Problems on an antibody surface: the paired helices of a GAF domain-containing protein

The surface in question is mostly helical. One stretch comes from near the start of the target's chain and another from nearer its end, and together they offer a patch of leucines and other nonpolar side chains bordered by acidic and basic ones. The target is a GAF domain-containing protein from Chengkuizengella, and the binder is an antibody Fv, a heavy-chain and a light-chain variable domain. The structures here are computed, and each verdict on binding is likewise a model's estimate drawn from the predicted interface, not a measurement.

Target sequence: MGSLQPEIEKHLEGIRLLSSSDFAGFAILDHQEYIIRWKYVSGNRNDRYKRIKLRPGKGIAGQVIKHGRPVIFDSQYDKKLIDLREYPILLAESLEAVAAVPVTLKNAVAGVLMIGSRILRDFDKQTIELLESIAEQLGSMIQNYNSNDREIFQSLRKPNSNKTNRKLGG
Starting antibody, the first reference: VH: QVQLQQPGAELVKPGASVKLSCKASGYTSKFALTHWVKQRPGRGLEWIGRINPLNGIAKYNEKFKSKATLTVDKPSSTAYMQLSSLTSEDSAVYYCARLYVLPLTDPDYWGQGTTLTVSS VL: QAVVTQESALTTSPGETVTLTCRSSTGAVKGPHHANWVQEKPDHLFTGLIGGTDTRLPGVPARFSGSLIGDKAALTITGAQTEDEAIYFCALWIDDASVFGGGTKLTVL

The predicted pose of the binder on its target:
């Protein structure tokens, strides 16, 4: 077992291929800055995802983290009813449909796993179940990983603890 | 135990089309992708494409986009590859395979291959 | 289009360690370019060995291991045996395609 980053990236490519999607991403809430960032991606066409900074409740990842529930934008939504400037990952990667689910550690949302398509499509129930199964595997994998990587994710689970400046990265 | 069943041989005439089958039997993960691979004597393996059995979405090697069409029949657990406008260059062994992606998928399984002969 | 290159042939002896490599024309093999290794024995008998670059598949002997070495994916056989004489293909996941190399014929003498 190597470092955590290559294993997360393998899971992202795997879910992207198994769901027949164009994009997959894993976003994390940085406890110290209270900012959500897309830390790991697969199928990206550019590096604009690195500049996206969201607070809980904002954007797709922010909604998933705040509510702890999936967010699905597929052919059933009306794009004229949303302001795409509030969903920068859709603009950055030209996504027409997405499904995002929470990644949970010890009953707290630690991150967001998302898949996306550059053409309109539906994400059926079986695809969402696959996404949730991979999110569970990521959560379990992170819990069992080395102490440096776990410390980053564990600080997200102590909202009333003191702030730390340690950010080990992916 | 999982098996991918393919007919052993097909003999067809130039210009015709053929539809090769790949039936999965035994316990299979619904998350597996079915790949199709061409092998000619003295040559390596050529990836033709893959198809997702859940939604029927296929991805093709550009070389084969005008030659091959991939479909699935969920009730029979059977994947199909249709090859059109056959020529002698299409004579080969064609395999279906399920290749490992993640721990959620089955281990690798390969069909025994179908030997396609295009002969006038 | 991506080209995957393998050694055409290698010779080893029983008990020796041999390493087969797999290179992409598009650049270094890394995490997004998951490497799968498959063994072909006579009569078109294909057996998957390694998936995800370094994951040994069920039933595969422990002498087989997968890794990244420099820019390449690698299959290492530690303590080769005579039954390991076969053709070994790598497949790289490049741009959502599975691109096969030409295969390495391993001879064990």

Residues are numbered sequentially along each chain as shown. In the starting model the heavy-chain loops lie over target Leu17, Leu18 and Leu130, while light-chain Asp54 and Asp96 form salt bridges with target Lys10 and Arg16. Each mutant below is compared with the reference, the best design so far. A mutant predicted to improve on it becomes the new reference; otherwise the reference stays.

Problem 1. We are deciding which designs to keep. Should the heavy-chain Asn52Asp mutant, changed in the second heavy-chain loop, bind the target worse than the reference?
Solution. Yes, far worse, by prediction, so the reference stands. Asn52 hydrogen-bonds through its side chain to the backbone of target Leu18 and also to target Ser20. For Asp52 the model gives no placement reliable enough to read contacts from. The two side chains are nearly the same size, so the likely culprit is the negative charge that Asp brings to a spot served by a neutral group.

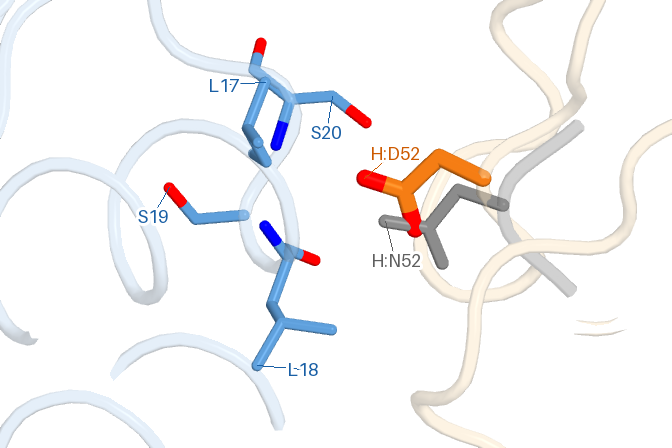
Close-up of heavy-chain Asn52Asp laid onto the earlier design's pose, with the old side chain gray, the new one orange and target Leu17, Leu18, Ser19 and Ser20 blue. Here and below, any dashes link polar atoms that lie close in one sampled model; the text follows the consensus of the predictions, so the two can differ.

Problem 2. With heavy-chain Leu33Phe and light-chain Gly31Ser made together, is binding to the target tightened or loosened?
Solution. Loosened, the model predicts, and the reference is kept. Leu33, in the first heavy-chain loop, rests against target Leu17; light-chain Gly31 makes only marginal contact with target Lys10. Neither new side chain is placed dependably. Phe is bulkier than Leu and may fit poorly among the target's leucines, but the two mutations arrive as a pair, so the loss can't be assigned to either.

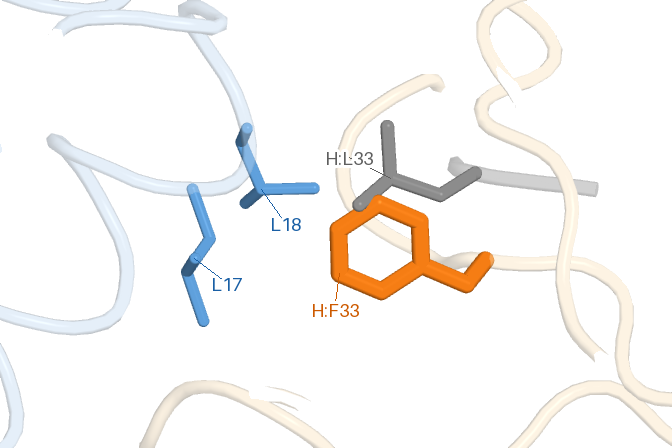
Close-up of heavy-chain Leu33Phe with target Leu17 and Leu18.

Problem 3. Where does the heavy-chain Leu102Lys mutant, changed in the third heavy-chain loop, stand relative to the reference in binding the target?
Solution. Ahead of it, by prediction, so Lys102 is carried forward. Leu102 lies against target His11, Gly14 and Leu18. Lys102 instead forms a salt bridge with target Glu7 and packs along target Lys10 and His11, although its charge also sits near the like charge of Lys10. Neighboring Pro103 gains contact with target His11, Ile134 and Gln137, while Thr105 gives up Leu18. The charge pair with Glu7 plausibly repays the lost nonpolar contact.

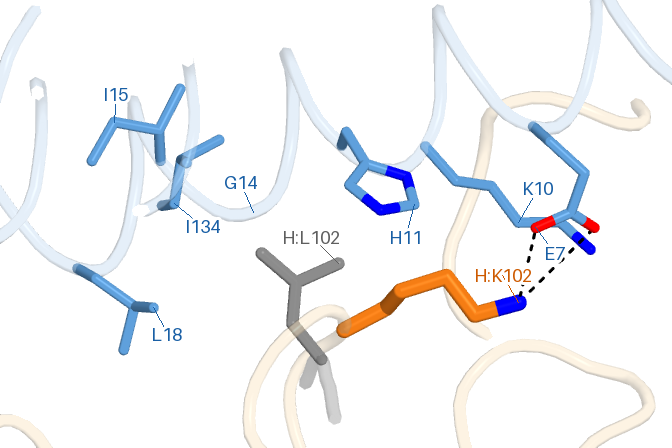
Close-up of heavy-chain Leu102Lys with target Glu7, Lys10, His11, Gly14, Ile15, Leu18 and Ile134.

Problem 4. Would the heavy-chain Lys30Thr mutant, changed in the first heavy-chain loop, be expected to bind worse than the reference?
Solution. Yes, far worse, in the model's estimate, and the reference is unchanged. Lys30 lies along target Gln126 in the current reference, and in the starting model it forms a salt bridge with target Glu129. Thr30 has no dependable placement. Thr is short and uncharged, so a reasonable inference is that the interface misses a positive charge near Glu129.

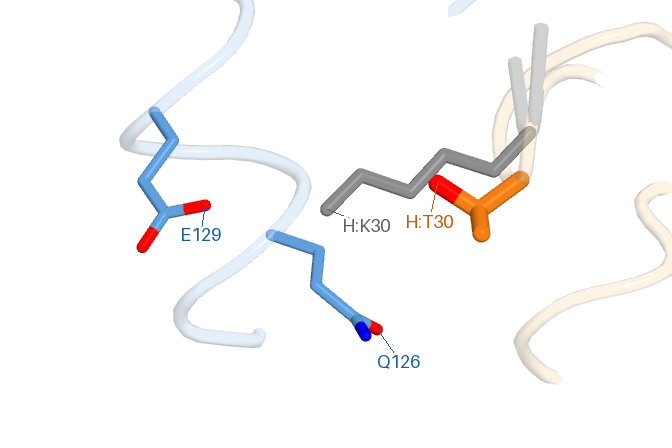
Close-up of heavy-chain Lys30Thr laid onto the earlier design's pose, with target Gln126 and Glu129.

Problem 5. With light-chain Pro32Tyr, in the first light-chain loop, is binding to the target tightened or loosened?
Solution. Seemingly neither: the prediction puts the mutant about level, and the reference keeps Pro32. Pro32 rests on target Glu9, and so does Tyr32. The one other change is that light-chain Asp96 now lies near target Glu13, a like charge. Tyr is large enough to go on covering Glu9, which may be why so little changes.

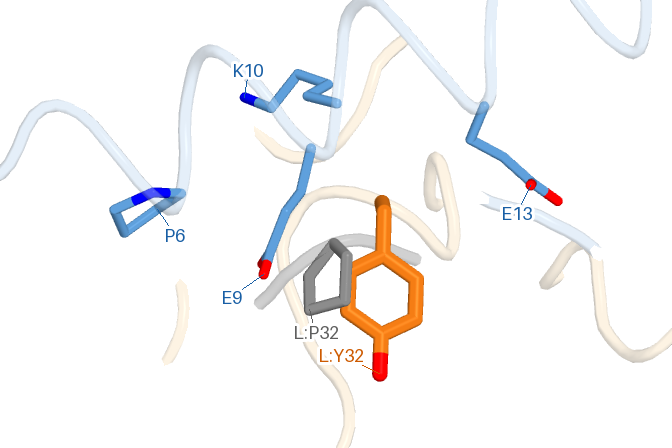
Close-up of light-chain Pro32Tyr with target Pro6, Glu9, Lys10 and Glu13.

Problem 6. Where does the heavy-chain Phe31Pro mutant, next door to Lys30, stand relative to the reference?
Solution. Behind it, by prediction, so Phe31 stays. Phe31 covers target Gln126 and Leu130. Pro31 keeps Leu130 and touches Leu18, but lets go of Gln126. The third heavy-chain loop also shifts: Leu104 gains Gly14 and Ile134, and Thr105 gains Leu18, while Lys102 loses His11 and Pro103 loses Ile134 and Gln137. Pro is smaller than Phe and has no aromatic ring, so it probably covers the second helix less well.

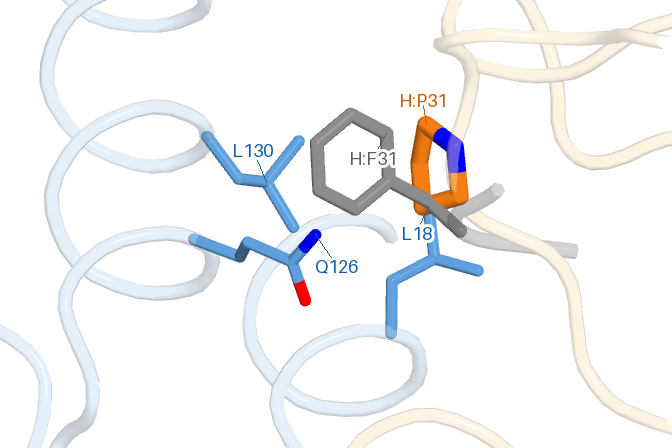
Close-up of heavy-chain Phe31Pro with target Leu18, Gln126 and Leu130.

Problem 7. Should the heavy-chain Val101Met mutant, changed in the third heavy-chain loop, bind the target worse than the reference?
Solution. No, it is predicted to bind better, and Met101 joins the reference. Val101 packs against target Gly14 and Leu18; Met101 keeps both and adds Leu17. Pro103 picks up Gly14 and drops Gln137. Met is nonpolar like Val but longer, which suits a patch lined with leucines.

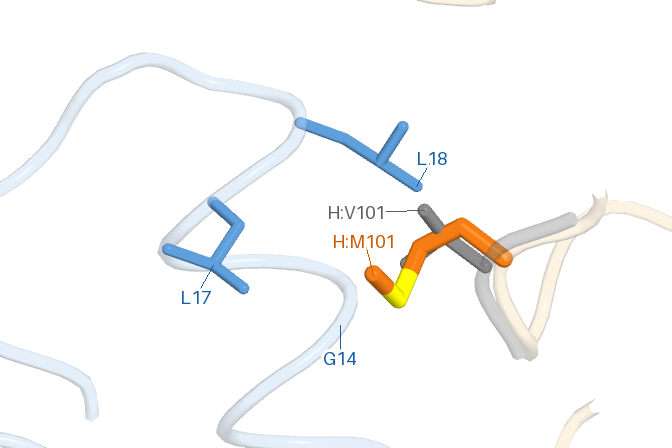
Close-up of heavy-chain Val101Met with target Gly14, Leu17 and Leu18.

Problem 8. With light-chain Pro32Thr, is binding to the target tightened or loosened?
Solution. Loosened, and by a large margin, according to the prediction; Pro32 stays. In this reference Pro32 touches target Pro6 and Glu9, whereas Thr32 keeps only Glu9. Light-chain His34 also loses a hydrogen bond to the backbone of target Lys10, and Asp96 comes near the like charge of Glu13. Thr is smaller than Tyr, which holds level here, and more polar than Pro, so it may cover this edge too thinly. Even so, the drop looks larger than these contacts explain.

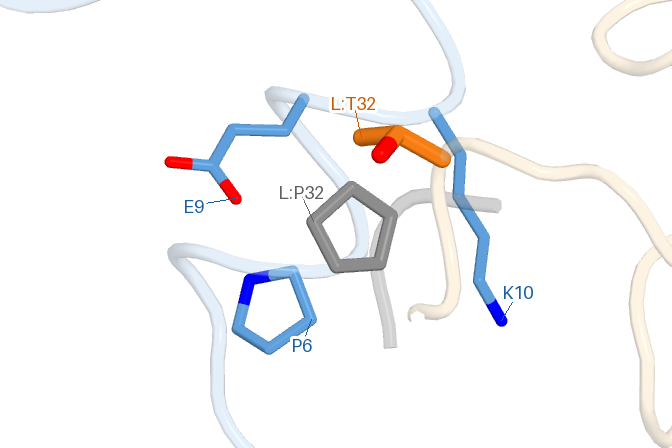
Close-up of light-chain Pro32Thr with target Pro6, Glu9 and Lys10.

Problem 9. Where does the heavy-chain Pro103Asn mutant, in the third heavy-chain loop, stand relative to the reference?
Solution. Far behind, by prediction, so Pro103 is retained. Pro103 nestles against target His11, Gly14 and Ile134, touching both helical stretches. The model can't settle on a trustworthy position for Asn103. Asn is polar where Pro is not, and a polar side chain probably gains little in this largely nonpolar setting.

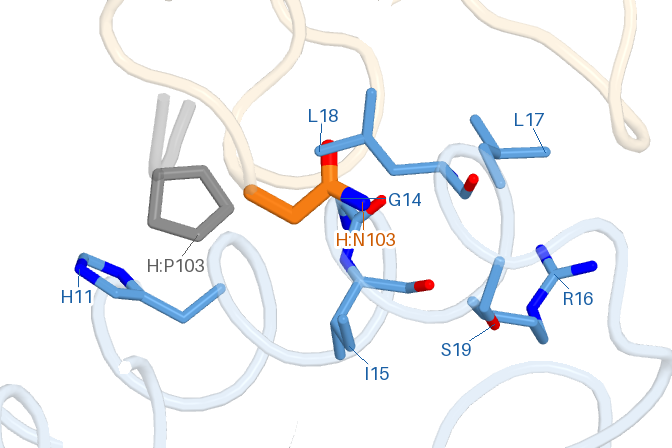
Close-up of heavy-chain Pro103Asn laid onto the earlier design's pose, with target His11, Gly14, Ile15, Arg16, Leu17, Leu18 and Ser19.

Problem 10. Should the mutant carrying heavy-chain Asn52Ser and light-chain Trp93Asn bind worse than the reference?
Solution. No, the pair is predicted to bind better, and both mutations are carried forward. Asn52 gives up its hydrogen bonds to target Ser20 and the Leu18 backbone, and Ser52 only grazes those residues. Heavy-chain Asn55, however, now hydrogen-bonds to Ser20. In the third light-chain loop, Trp93 leaves target Leu17, and Asn93 hydrogen-bonds to target Glu13, with Asp96 nearby as a like charge. A polar partner for Glu13 may help, but the credit can't be divided between the two.

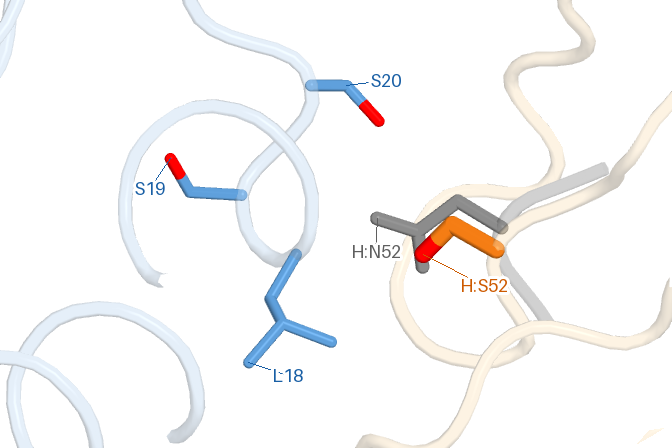
Close-up of heavy-chain Asn52Ser with target Leu18, Ser19 and Ser20.

Problem 11. With heavy-chain Lys102Phe, is binding to the target tightened or loosened?
Solution. Loosened, the model expects, so Lys102 stays. Phe102 reaches target His11, Gly14, Leu18 and Ile134, but the salt bridge to Glu7 is gone. Leu33 gains Leu17 and Ser52 gains a hydrogen bond to the Leu18 backbone, while Met101 loses Gly14 and Leu18 and Pro103 loses Gly14. Phe has no charge to offer Glu7, and its added nonpolar contact apparently doesn't make up for that.

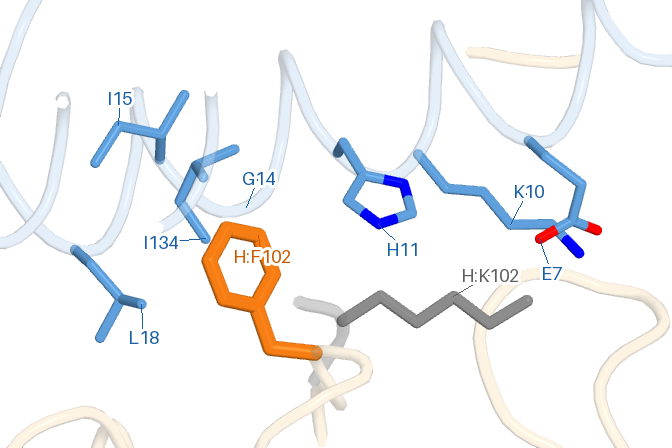
Close-up of heavy-chain Lys102Phe with target Glu7, Lys10, His11, Gly14, Ile15, Leu18 and Ile134.

Problem 12. Where does heavy-chain Lys30Thr, now made in the updated reference, stand in binding the target?
Solution. Far behind once more, by prediction, and Lys30 remains. Here Lys30 only skims target Gln126 and Glu129, and Thr30 holds no lasting contact. Leu33 gains Leu17, and Ser52 gains a hydrogen bond to the Leu18 backbone, yet neither rescues the mutant. The contacts alone don't account for so large a loss; the missing positive charge near Glu129 remains the simplest guess.

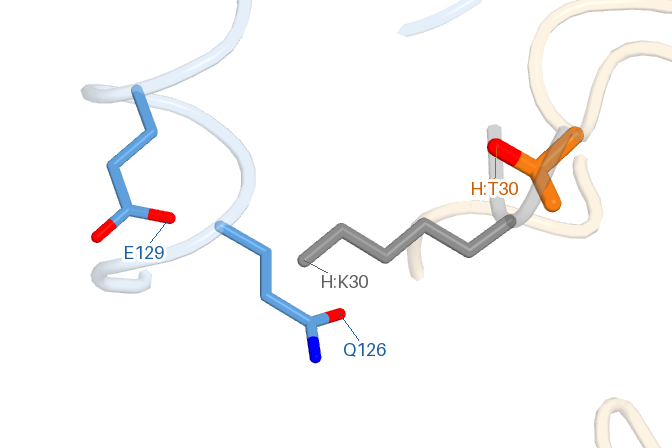
Close-up of heavy-chain Lys30Thr with target Gln126 and Glu129.

Problem 13. Should the mutant carrying heavy-chain Leu33Val and Arg50Met bind worse than the reference?
Solution. Yes, far worse, by prediction, and the reference holds. Val33 still packs on target Leu18, as Leu33 does. Met50 packs on target Leu17, which Arg50 scarcely meets, and Lys102 moves away from the like charge of Lys10. On contacts alone this looks no poorer, so they don't explain the result. Val is shorter than Leu and Met lacks Arg's charge, but nothing here separates the two.

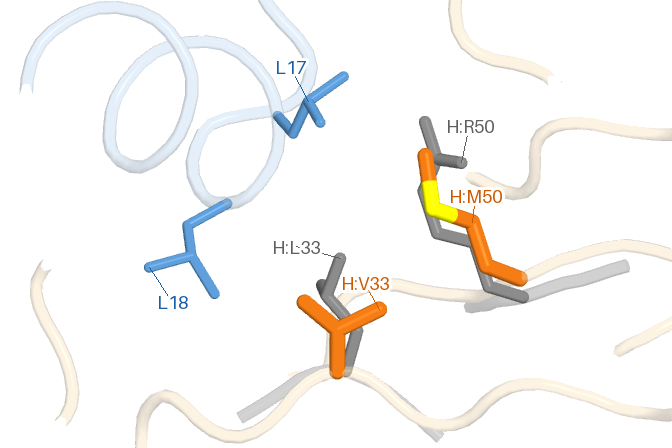
Close-up of heavy-chain Leu33Val and Arg50Met with target Leu17 and Leu18.

Problem 14. With heavy-chain Lys102Phe and light-chain His34Phe together, is binding tightened or loosened?
Solution. Loosened, in the model's view, and the reference stays. Phe102 packs on target Lys10 and His11 without the salt bridge to Glu7. Phe34, in the first light-chain loop, still covers target Lys10 and Glu13 but loses the hydrogen bond His34 makes to Glu13. Ser52 gains the Leu18 backbone, and Leu54 loses Gln126. Both Phe side chains give up a polar link to an acidic residue; Lys102Phe alone is already predicted to be worse, so the share due to His34Phe is unclear.

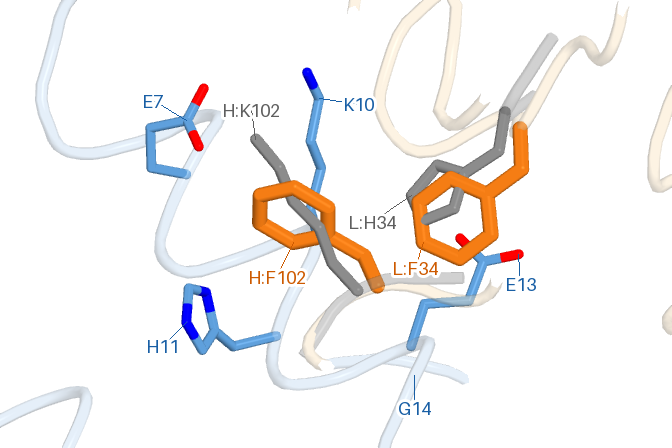
Close-up of heavy-chain Lys102Phe and light-chain His34Phe with target Glu7, Lys10, His11, Glu13 and Gly14.

Problem 15. Where does the mutant carrying heavy-chain Phe31Arg and Lys102Phe stand relative to the reference?
Solution. Behind it, by prediction, so neither mutation is kept. Arg31 holds target Leu130 and hydrogen-bonds to target Ser133 and Gln137, but leaves Gln126. Phe102 packs on Gly14 and again lacks the bridge to Glu7. Ser52 gains the Leu18 backbone and light-chain Thr55 gains Lys10, while Pro103 loses Gly14 and Leu104 loses Leu18. The lost charge pair probably contributes, as it may in the single mutant; what Arg31 does by itself stays open.

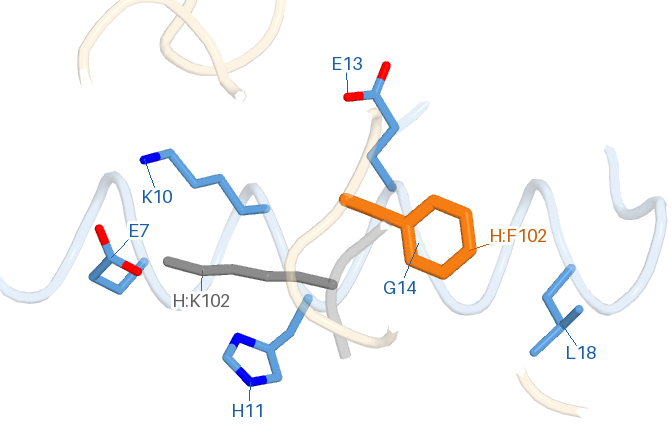
Close-up of heavy-chain Lys102Phe with target Glu7, Lys10, His11, Glu13, Gly14 and Leu18.

The overall best is therefore the reference set in Problem 10. It carries heavy-chain Asn52Ser, Val101Met and Leu102Lys with light-chain Trp93Asn, and it is predicted to bind far better than the starting antibody.

Best design: VH: QVQLQQPGAELVKPGASVKLSCKASGYTSKFALTHWVKQRPGRGLEWIGRISPLNGIAKYNEKFKSKATLTVDKPSSTAYMQLSSLTSEDSAVYYCARLYMKPLTDPDYWGQGTTLTVSS VL: QAVVTQESALTTSPGETVTLTCRSSTGAVKGPHHANWVQEKPDHLFTGLIGGTDTRLPGVPARFSGSLIGDKAALTITGAQTEDEAIYFCALNIDDASVFGGGTKLTVL

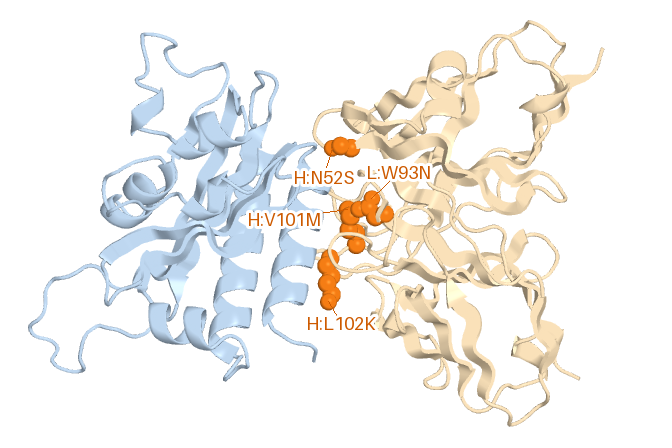
The whole final complex, with the target pale blue, the binder pale orange and the side chains that differ from the start shown as orange spheres.

What does this target want from a binder? The predictions favor a third heavy-chain loop that mixes charge with nonpolar bulk: Lys at 102 to pair with target Glu7, a long nonpolar side chain such as Met at 101 for Gly14, Leu17 and Leu18, and Pro at 103 between the two helical stretches. Phe at 102 is predicted to be worse alone and in both combinations tried, and Asn at 103 far worse.

In the first heavy-chain loop they favor Lys at 30, near Glu129, and the aromatic Phe at 31, over Gln126 and Leu130. Leu at 33 looks worth keeping, though its replacements were tried only alongside other mutations. At heavy-chain 52, avoid the negative charge of Asp; neutral Ser is acceptable, at least together with light-chain Asn93.

On the light chain, position 32 favors Pro or Tyr over Thr. Asn93 and His34 both offer hydrogen bonds to Glu13, but neither position was tested alone. Asp54 and Asp96 keep their salt bridges to Lys10 and Arg16 in the final model, and with no mutant to test them, the cautious course is to leave them as they are.